User: The target is the ribosome-associated translation inhibitor RaiA from a Micrarchaeota archaeon, possibly just one domain of it: MAIMVWNRILGLFKRARTPKIVVSGLKHDAKLFQESIQEKAEAFAGKASKVLDEVDNVTIHAKISGLGKTEKFELFGLLSARNASFRAKATGRKLNFVLKDLFDELLAEARKHKNKLVNGKKRGSEFLLEGEEE

The starting design is a 92-residue minibinder: SLSPEQEAEVRKIKEEIVELAERFAAAPNKGATGNIEDKAELKELMVRIAEVKGKPSEEDYFKAQQFLNEAWVARQEKDEELYEEAREDFLN

Predicted complex (target, then binder):
């Protein structure tokens, strides 16, 4: 009784909130990178919410190495939804490209997961498959 | 606001979350892995923390998710200092 009540209460609180964005791993003097990552992750979370039910957070750990023109970005992303999480890593020399690669990989994993759920549930059935009419 | 007994019980539950995070970090990186099982276990541990505290905490949940990610990063990068810092921040 108590566990089921608490789980329903926690679920209600999560439904009422936008996804949480967490950015870690950057030193204090990298604030502009943190703000850029935060902004792009917020947009990504909105897009991911159209693919997955109840996205609750996007968590990114960022490492910057190298000096000046040899900067290297390594981003590690966790896309967390109600019943599934997806992880990806992307590296490169230009932050905007690395972010795009990271988010594309996370979305690809999320879409594969969604497709498995739909196909798995309807594999033994003659019922209408929504995506096949197009 | 928590008694010493309540704080000790929360810490014991957080140590179970540390063990979960280590399994999460060791899991394969491809596909929607066993994360469904890990999320069910994490949710149960978060409910147990909420029962000790008398209320649910979204902050506790997001801190646990951050720690799971940092444990994974530390394993990927073989960065023991990152792991120990993340673990200490989570437990304290």

Where does it sit?

Model: The binder's third helix lies across the target's strands, meeting T59, H61, F76 and L78. Its second helix reaches the target's R82–N83 loop and helical W6, while its first helix and the following loop meet the target's R87. All structures and outcomes here are computed, with no experimental confirmation.

User: Take F24Y+E44M first. The binder's F24, in helix 1, rests on the target's R87 and hydrogen-bonds to it through the backbone. E44, in helix 2, grazes the target's I3.

Model: Predicted binding is improved, making this variant the running best. Y24 keeps the same contacts, M44 has no steady partner, and the binder's Q66 gains a hydrogen bond to the target's T59. Neither substitution can be credited separately.

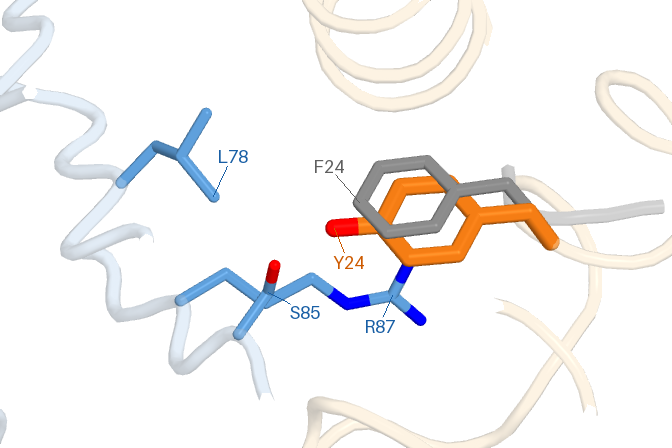
F24Y beside the target's L78, S85 and R87, with the old side chain gray, the new one orange and target residues blue. Throughout, dashed lines are the polar contacts of just the one model drawn; a bond that most other predictions lack is treated as absent in the text.

User: What about T33N+Y61D? Loop residue T33 has no steady contact, and Y61, in helix 3, leans on the target's F13.

Model: Predicted binding is about the same, so the running best stays. The pose shifts and neither new residue engages the target, suggesting that the F13 contact is dispensable here.

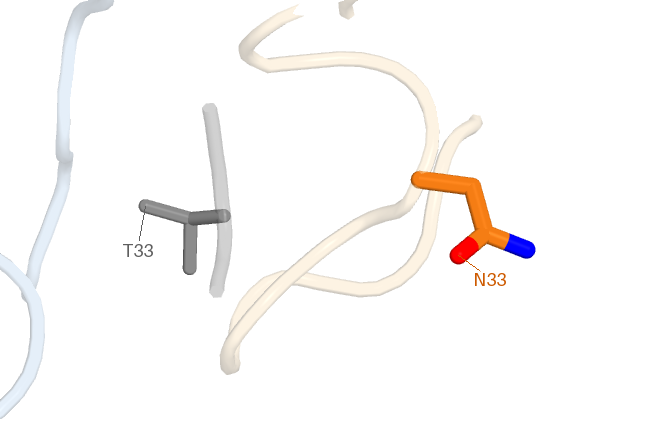
T33N, with the old binder overlaid on the new pose and no target residue close enough to draw.

User: In helix 2, K39 hydrogen-bonds to the target's S80, S85 and A81 backbone, and lies against R82, N83 and A84. What does K39F do?

Model: It makes little predicted difference and is not kept. F39 touches only the target's S85, while the binder's Q65 gains a hydrogen bond to the target's N57, which may offset the losses.

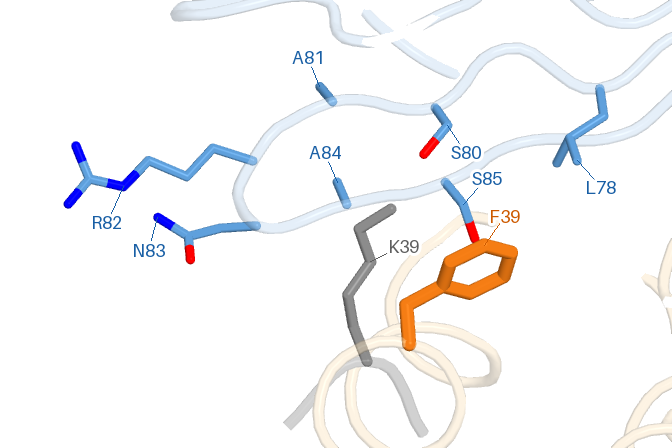
K39F with the target's L78 and S80 through S85.

User: And G31P+K39Y, changing that same lysine and a loop glycine that brushes the target's E109?

Model: This is expected to be a much weaker binder. P31 still brushes E109, and Y39 retains hydrogen bonds to S80 and A81, but the binder's N29 loses its bond to the target's R87. Proline may constrain the loop, though its effect cannot be separated from the tyrosine's.

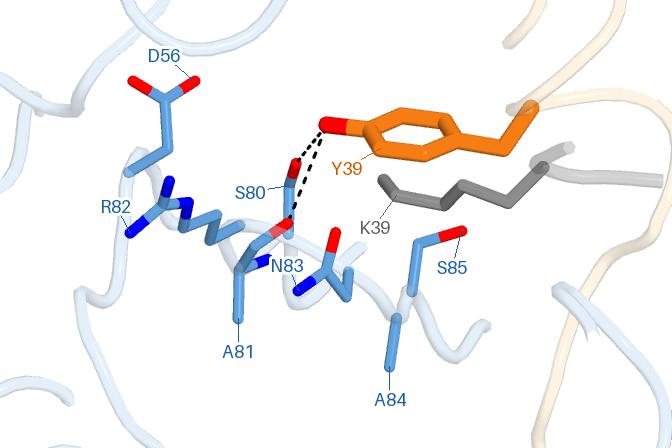
K39Y with the target's D56 and S80 through S85.

User: K39R changes only the lysine beside the target's S80–S85 stretch. How does it fare?

Model: It is predicted to bind far worse. R39 keeps the charge and the bonds to S80 and A81, but no longer lies against R82 through A84. Phenylalanine gives up that packing without penalty, so the contacts do not explain the drop.

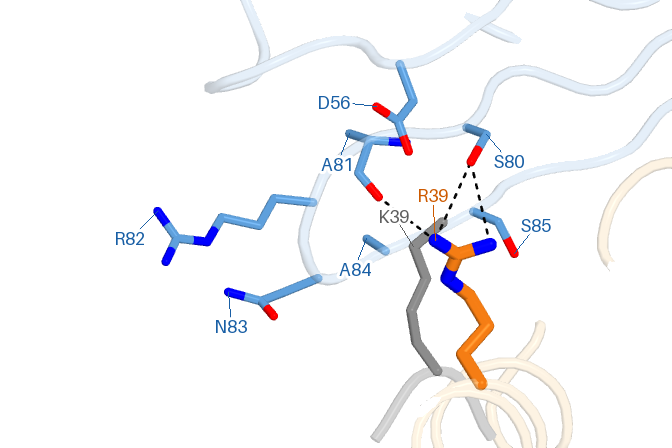
K39R beside the target's D56, S80, A81 and S85.

User: How about A32R+K55R? These loop residues skim the target's E109 and R8, respectively.

Model: Predicted binding is essentially unchanged, and the pair is dropped. R32 forms a salt bridge with the target's E105, while R55 finds no steady partner. Exposed salt bridges often add little because water competes for both charges.

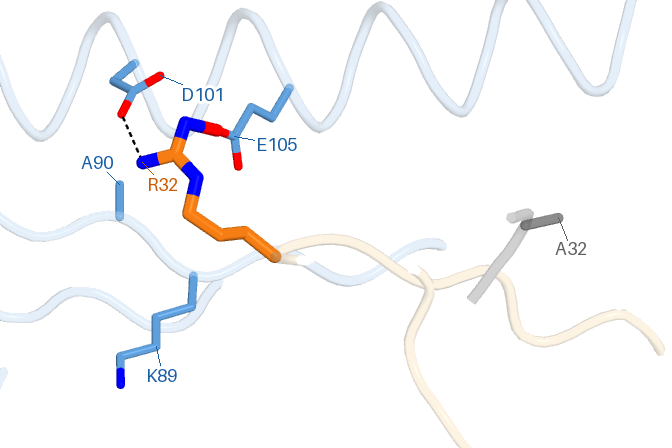
A32R near the target's K89, D101 and E105, with the old binder overlaid on the new pose.

User: Loop residue N29 hydrogen-bonds to the target's R87. What happens with N29D?

Model: The prediction hardly moves, so asparagine stays. D29 makes a salt bridge with R87, which apparently accepts either small polar partner.

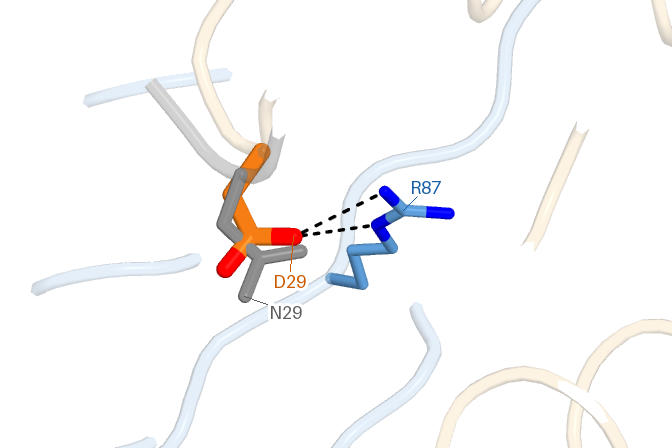
N29D with the target's R87.

User: N35, in the same loop, has no steady target contact. What does N35H do?

Model: It is predicted to strengthen binding and joins the running best. H35 settles against the target's R87. Its flat ring probably suits the arginine's planar end, adding contact where there was little.

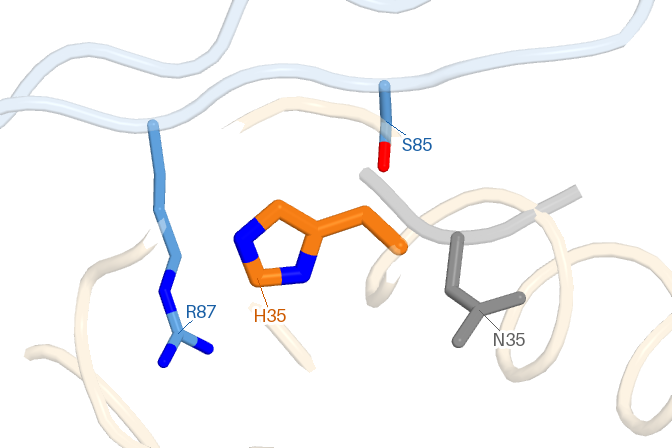
N35H with the target's S85 and R87.

User: Consider M44E+Q65N. In the running best, M44 touches the target's I3, and Q65, in helix 3, hydrogen-bonds to the target's S80.

Model: The pair is computed to be favorable and is carried forward. The restored E44 has no steady contact, while N65 nestles against the target's N57 and L78. The binder's A32 also gains contacts with the target's K112, H113 and K116. The shorter amide may seat better on the strands, but the pair shares the credit.

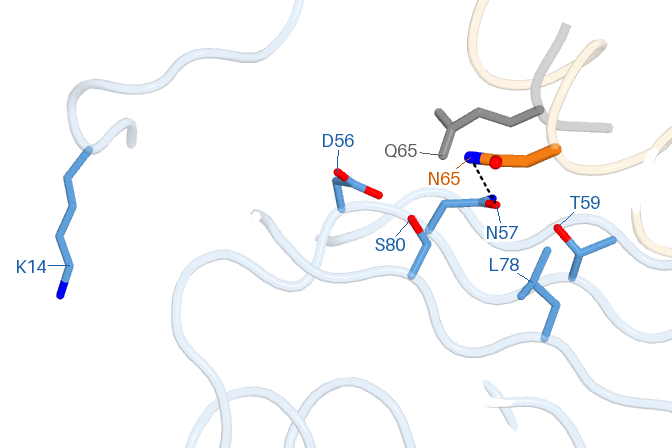
Q65N among the target's N57, T59, L78 and S80.

User: What of N29K+V47A? N29 bonds to the target's R87, and V47, in helix 2, rests on the target's A2 and W6.

Model: Predicted binding is sharply reduced. A47 keeps both partners, but K29 has none, the pose shifts, and the binder's Y24 and A27 lose their hold on R87. Repulsion between lysine and arginine is plausible, though the smaller alanine may contribute.

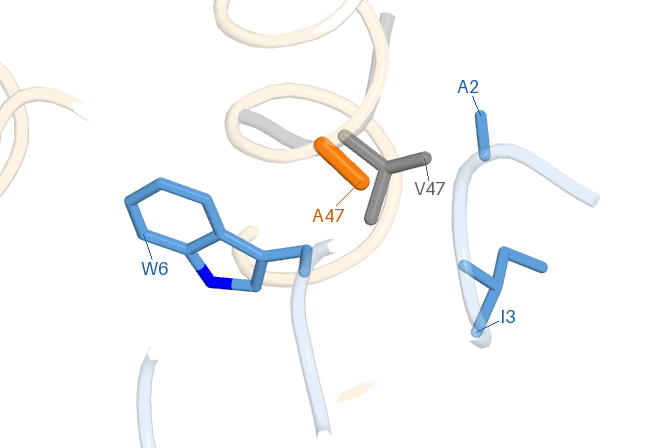
V47A with the target's A2, I3 and W6.

User: And I36V+E58K? I36, in helix 2, contacts the target's A84 and H113, and E58, in helix 3, forms a salt bridge with the target's R17.

Model: Predicted binding holds level, leaving the running best in place. V36 only grazes those neighbors and K58 loses the bridge, so neither original contact seems essential.

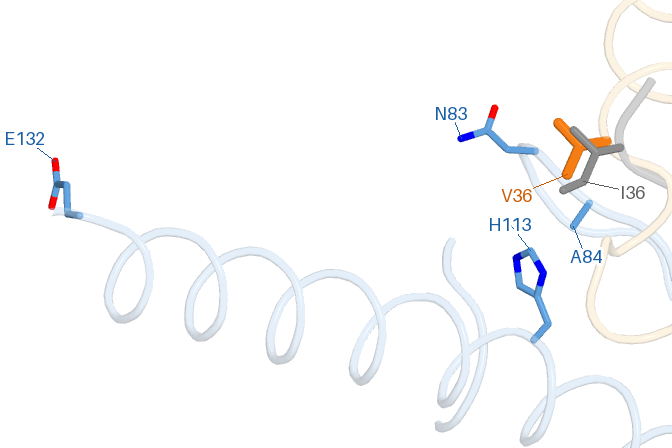
I36V near the target's N83, A84 and H113.

User: Take A40H+Y61R. A40, in helix 2, has no steady partner, while Y61 now lies against the target's L10 and D56 and hydrogen-bonds to D56 and S80.

Model: This variant is expected to be a weaker binder. H40 makes no steady contact, and R61 bridges to D56 but approaches the target's positively charged R17. The pose shifts, and the binder's A32 leaves the target's K112–K116 helical patch. Repulsion may matter, since the variant with aspartate at 61 carries no predicted penalty on an earlier design.

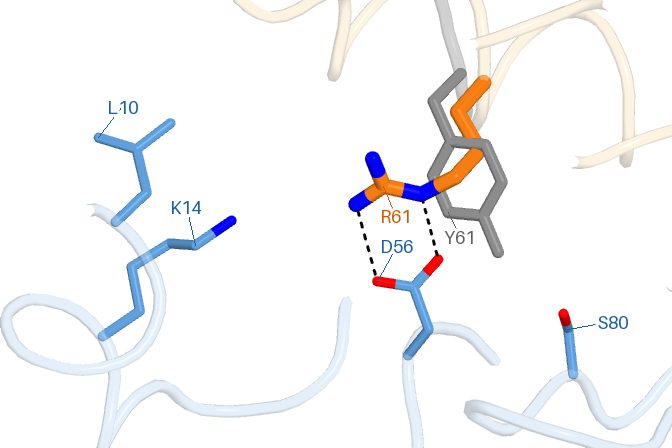
Y61R with the target's L10, K14, D56 and S80.

User: What about N29Y+N69Q? N29 bonds to the target's R87, and N69, in helix 3, sits on the target's T59 and L78 and bonds to the F76 backbone.

Model: The combination is computed to be strongly unfavorable. In a shifted pose, Y29 has no steady partner and Q69 retains only L78. Both sites may need short side chains to place their hydrogen bonds, though either could drive the loss.

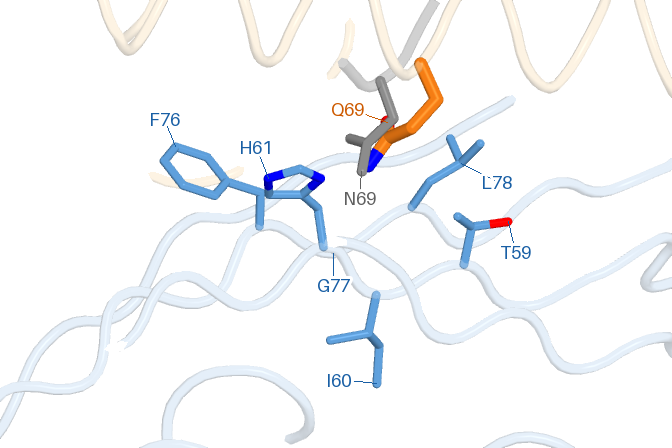
N69Q with the target's T59, H61, F76 and L78.

User: How does A27Y+K43M fare? The backbone of loop residue A27 bonds to the target's R87. K43, in helix 2, lies along the target's W6 and L10 and bonds to N83 and the R82 backbone.

Model: It is predicted to weaken binding greatly. The pose moves, Y27 only brushes R87, and M43 meets the target's W6, I9 and F13. Methionine can replace lysine's greasy stem but not its amine, which may explain part of the loss.

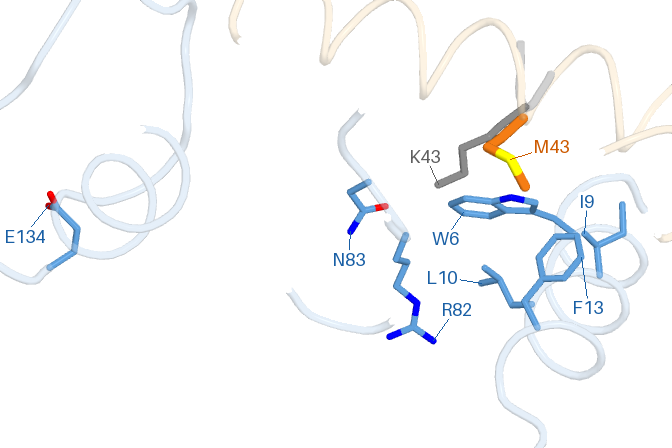
K43M among the target's W6, I9, F13, R82 and N83.

User: And A40R+E51F, both in helix 2? A40 has no steady contact, and E51 just reaches the target's A2.

Model: Predicted binding is reduced. R40 finds no partner, F51 merely skims the target's W6 and I9, and the binder's A32 loses its helical patch. The added bulk seems to bury little in return.

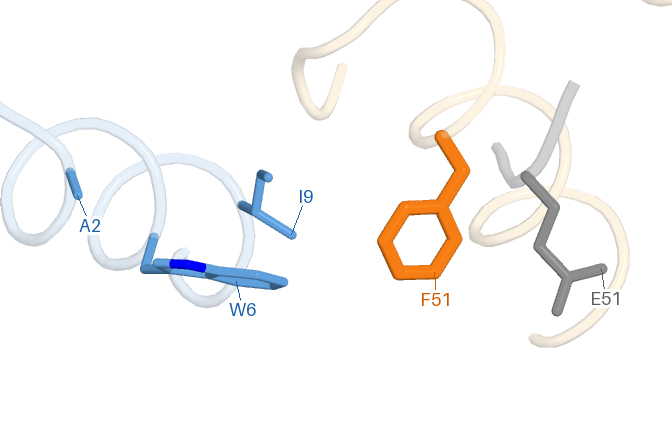
E51F near the target's A2, W6 and I9.

User: What does E58D+E70D do? In helix 3, E58 pairs with the target's R17 and E70 hydrogen-bonds to the target's S24.

Model: It is predicted to bind much worse. D58 loses its bridge, D70 switches to the target's H61, and the pose shifts. Because the variant with K58 tolerates losing that bridge, shortening residue 70 is the likelier cause, though it is not isolated.

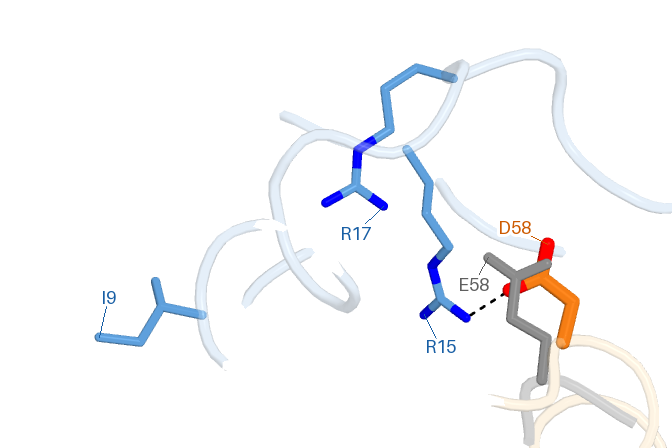
E58D with the target's I9, R15 and R17.

User: Q76, in helix 3, lightly touches the target's F76. What about Q76L?

Model: The substitution is computed to be unfavorable. L76 lies against the target's H61 and F76, but the pose shifts, pulling the binder's Y24 off the target's R87 and A32 off K112 and H113. The local gain apparently costs more elsewhere.

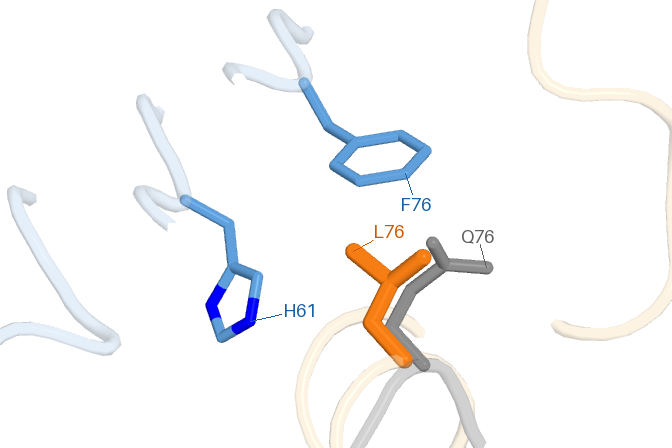
Q76L with the target's H61 and F76, the old binder overlaid on the new pose.

User: Consider A32V+N69F. A32 touches the target's K112 and K116 and bonds through its backbone to H113. N69 contacts the target's T59, L78 and F76 backbone.

Model: The pair is predicted to weaken binding. F69 spreads over the target's T59, H61 and F76 through L78 but cannot supply the hydrogen bond, and V32 loses contact as the pose moves. Wider packing seems not to repay those losses.

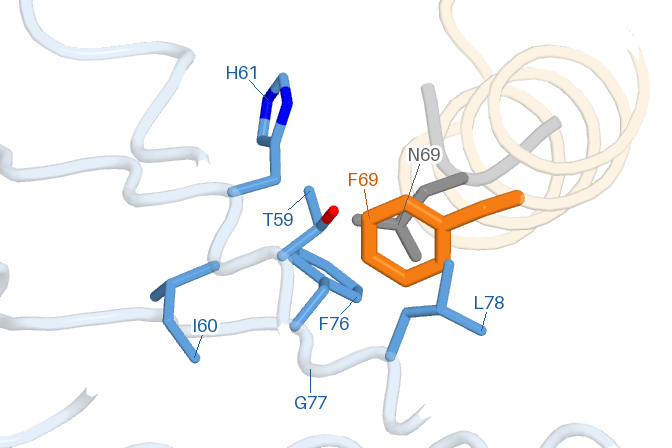
N69F against the target's T59, H61, F76, G77 and L78.

User: And H35L+N65Q? H35 rests on the target's R87 and makes a backbone bond with S85, while N65 sits on the target's N57 and L78.

Model: This is expected to be a weaker binder. The pose shifts, L35 only grazes S85, and Q65 hydrogen-bonds to the target's D56 and S80. The result fits the earlier gains with H35 and N65, without separating their effects.

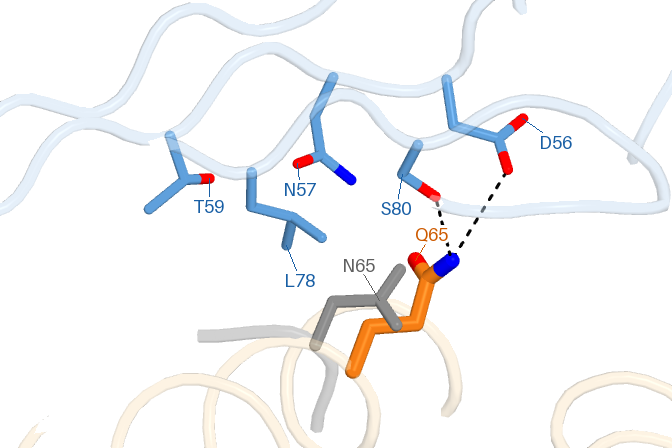
N65Q with the target's D56, N57, L78 and S80.

User: Which design comes out best overall?

Model: The one carrying F24Y+N35H+Q65N, which is predicted to bind far better than the start, with a confidently modelled interface: SLSPEQEAEVRKIKEEIVELAERYAAAPNKGATGHIEDKAELKELMVRIAEVKGKPSEEDYFKANQFLNEAWVARQEKDEELYEEAREDFLN

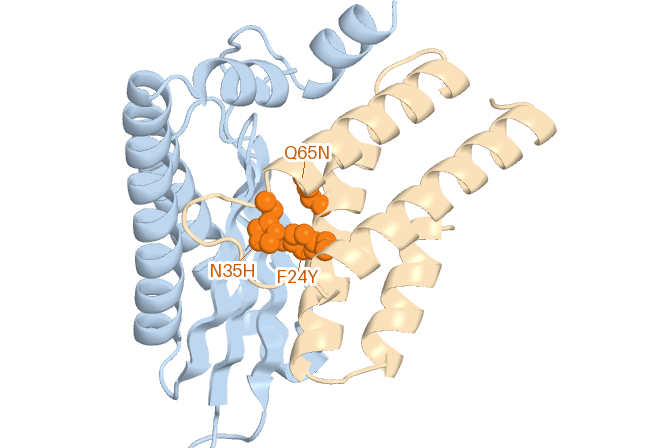
The final complex, with the target pale blue, the binder pale orange and side chains that differ from the start as orange spheres.

User: What does this target want from a binder?

Model: The predictions favor surrounding the target's R87 with an aromatic residue at binder position 24, histidine at 35, a small polar partner at 29 and a backbone bond from 27. Across the strands, they favor short amides at 65 and 69 and glutamate at 70, with W72 and V73 covering the target's F76. Lysines at 39 and 43 suit the target's S80–A84 turn, although phenylalanine is tolerated at 39. Several of these preferences rest on paired substitutions.

The predictions argue against arginine at 39, leucine at 76 and, less certainly, positive charge at 29 or 61. Added salt bridges bring no clear predicted gain, and extra hydrophobic contact tends to disappoint when it shifts the pose and pulls the binder's A32 loop away from the target's K112, H113 and K116.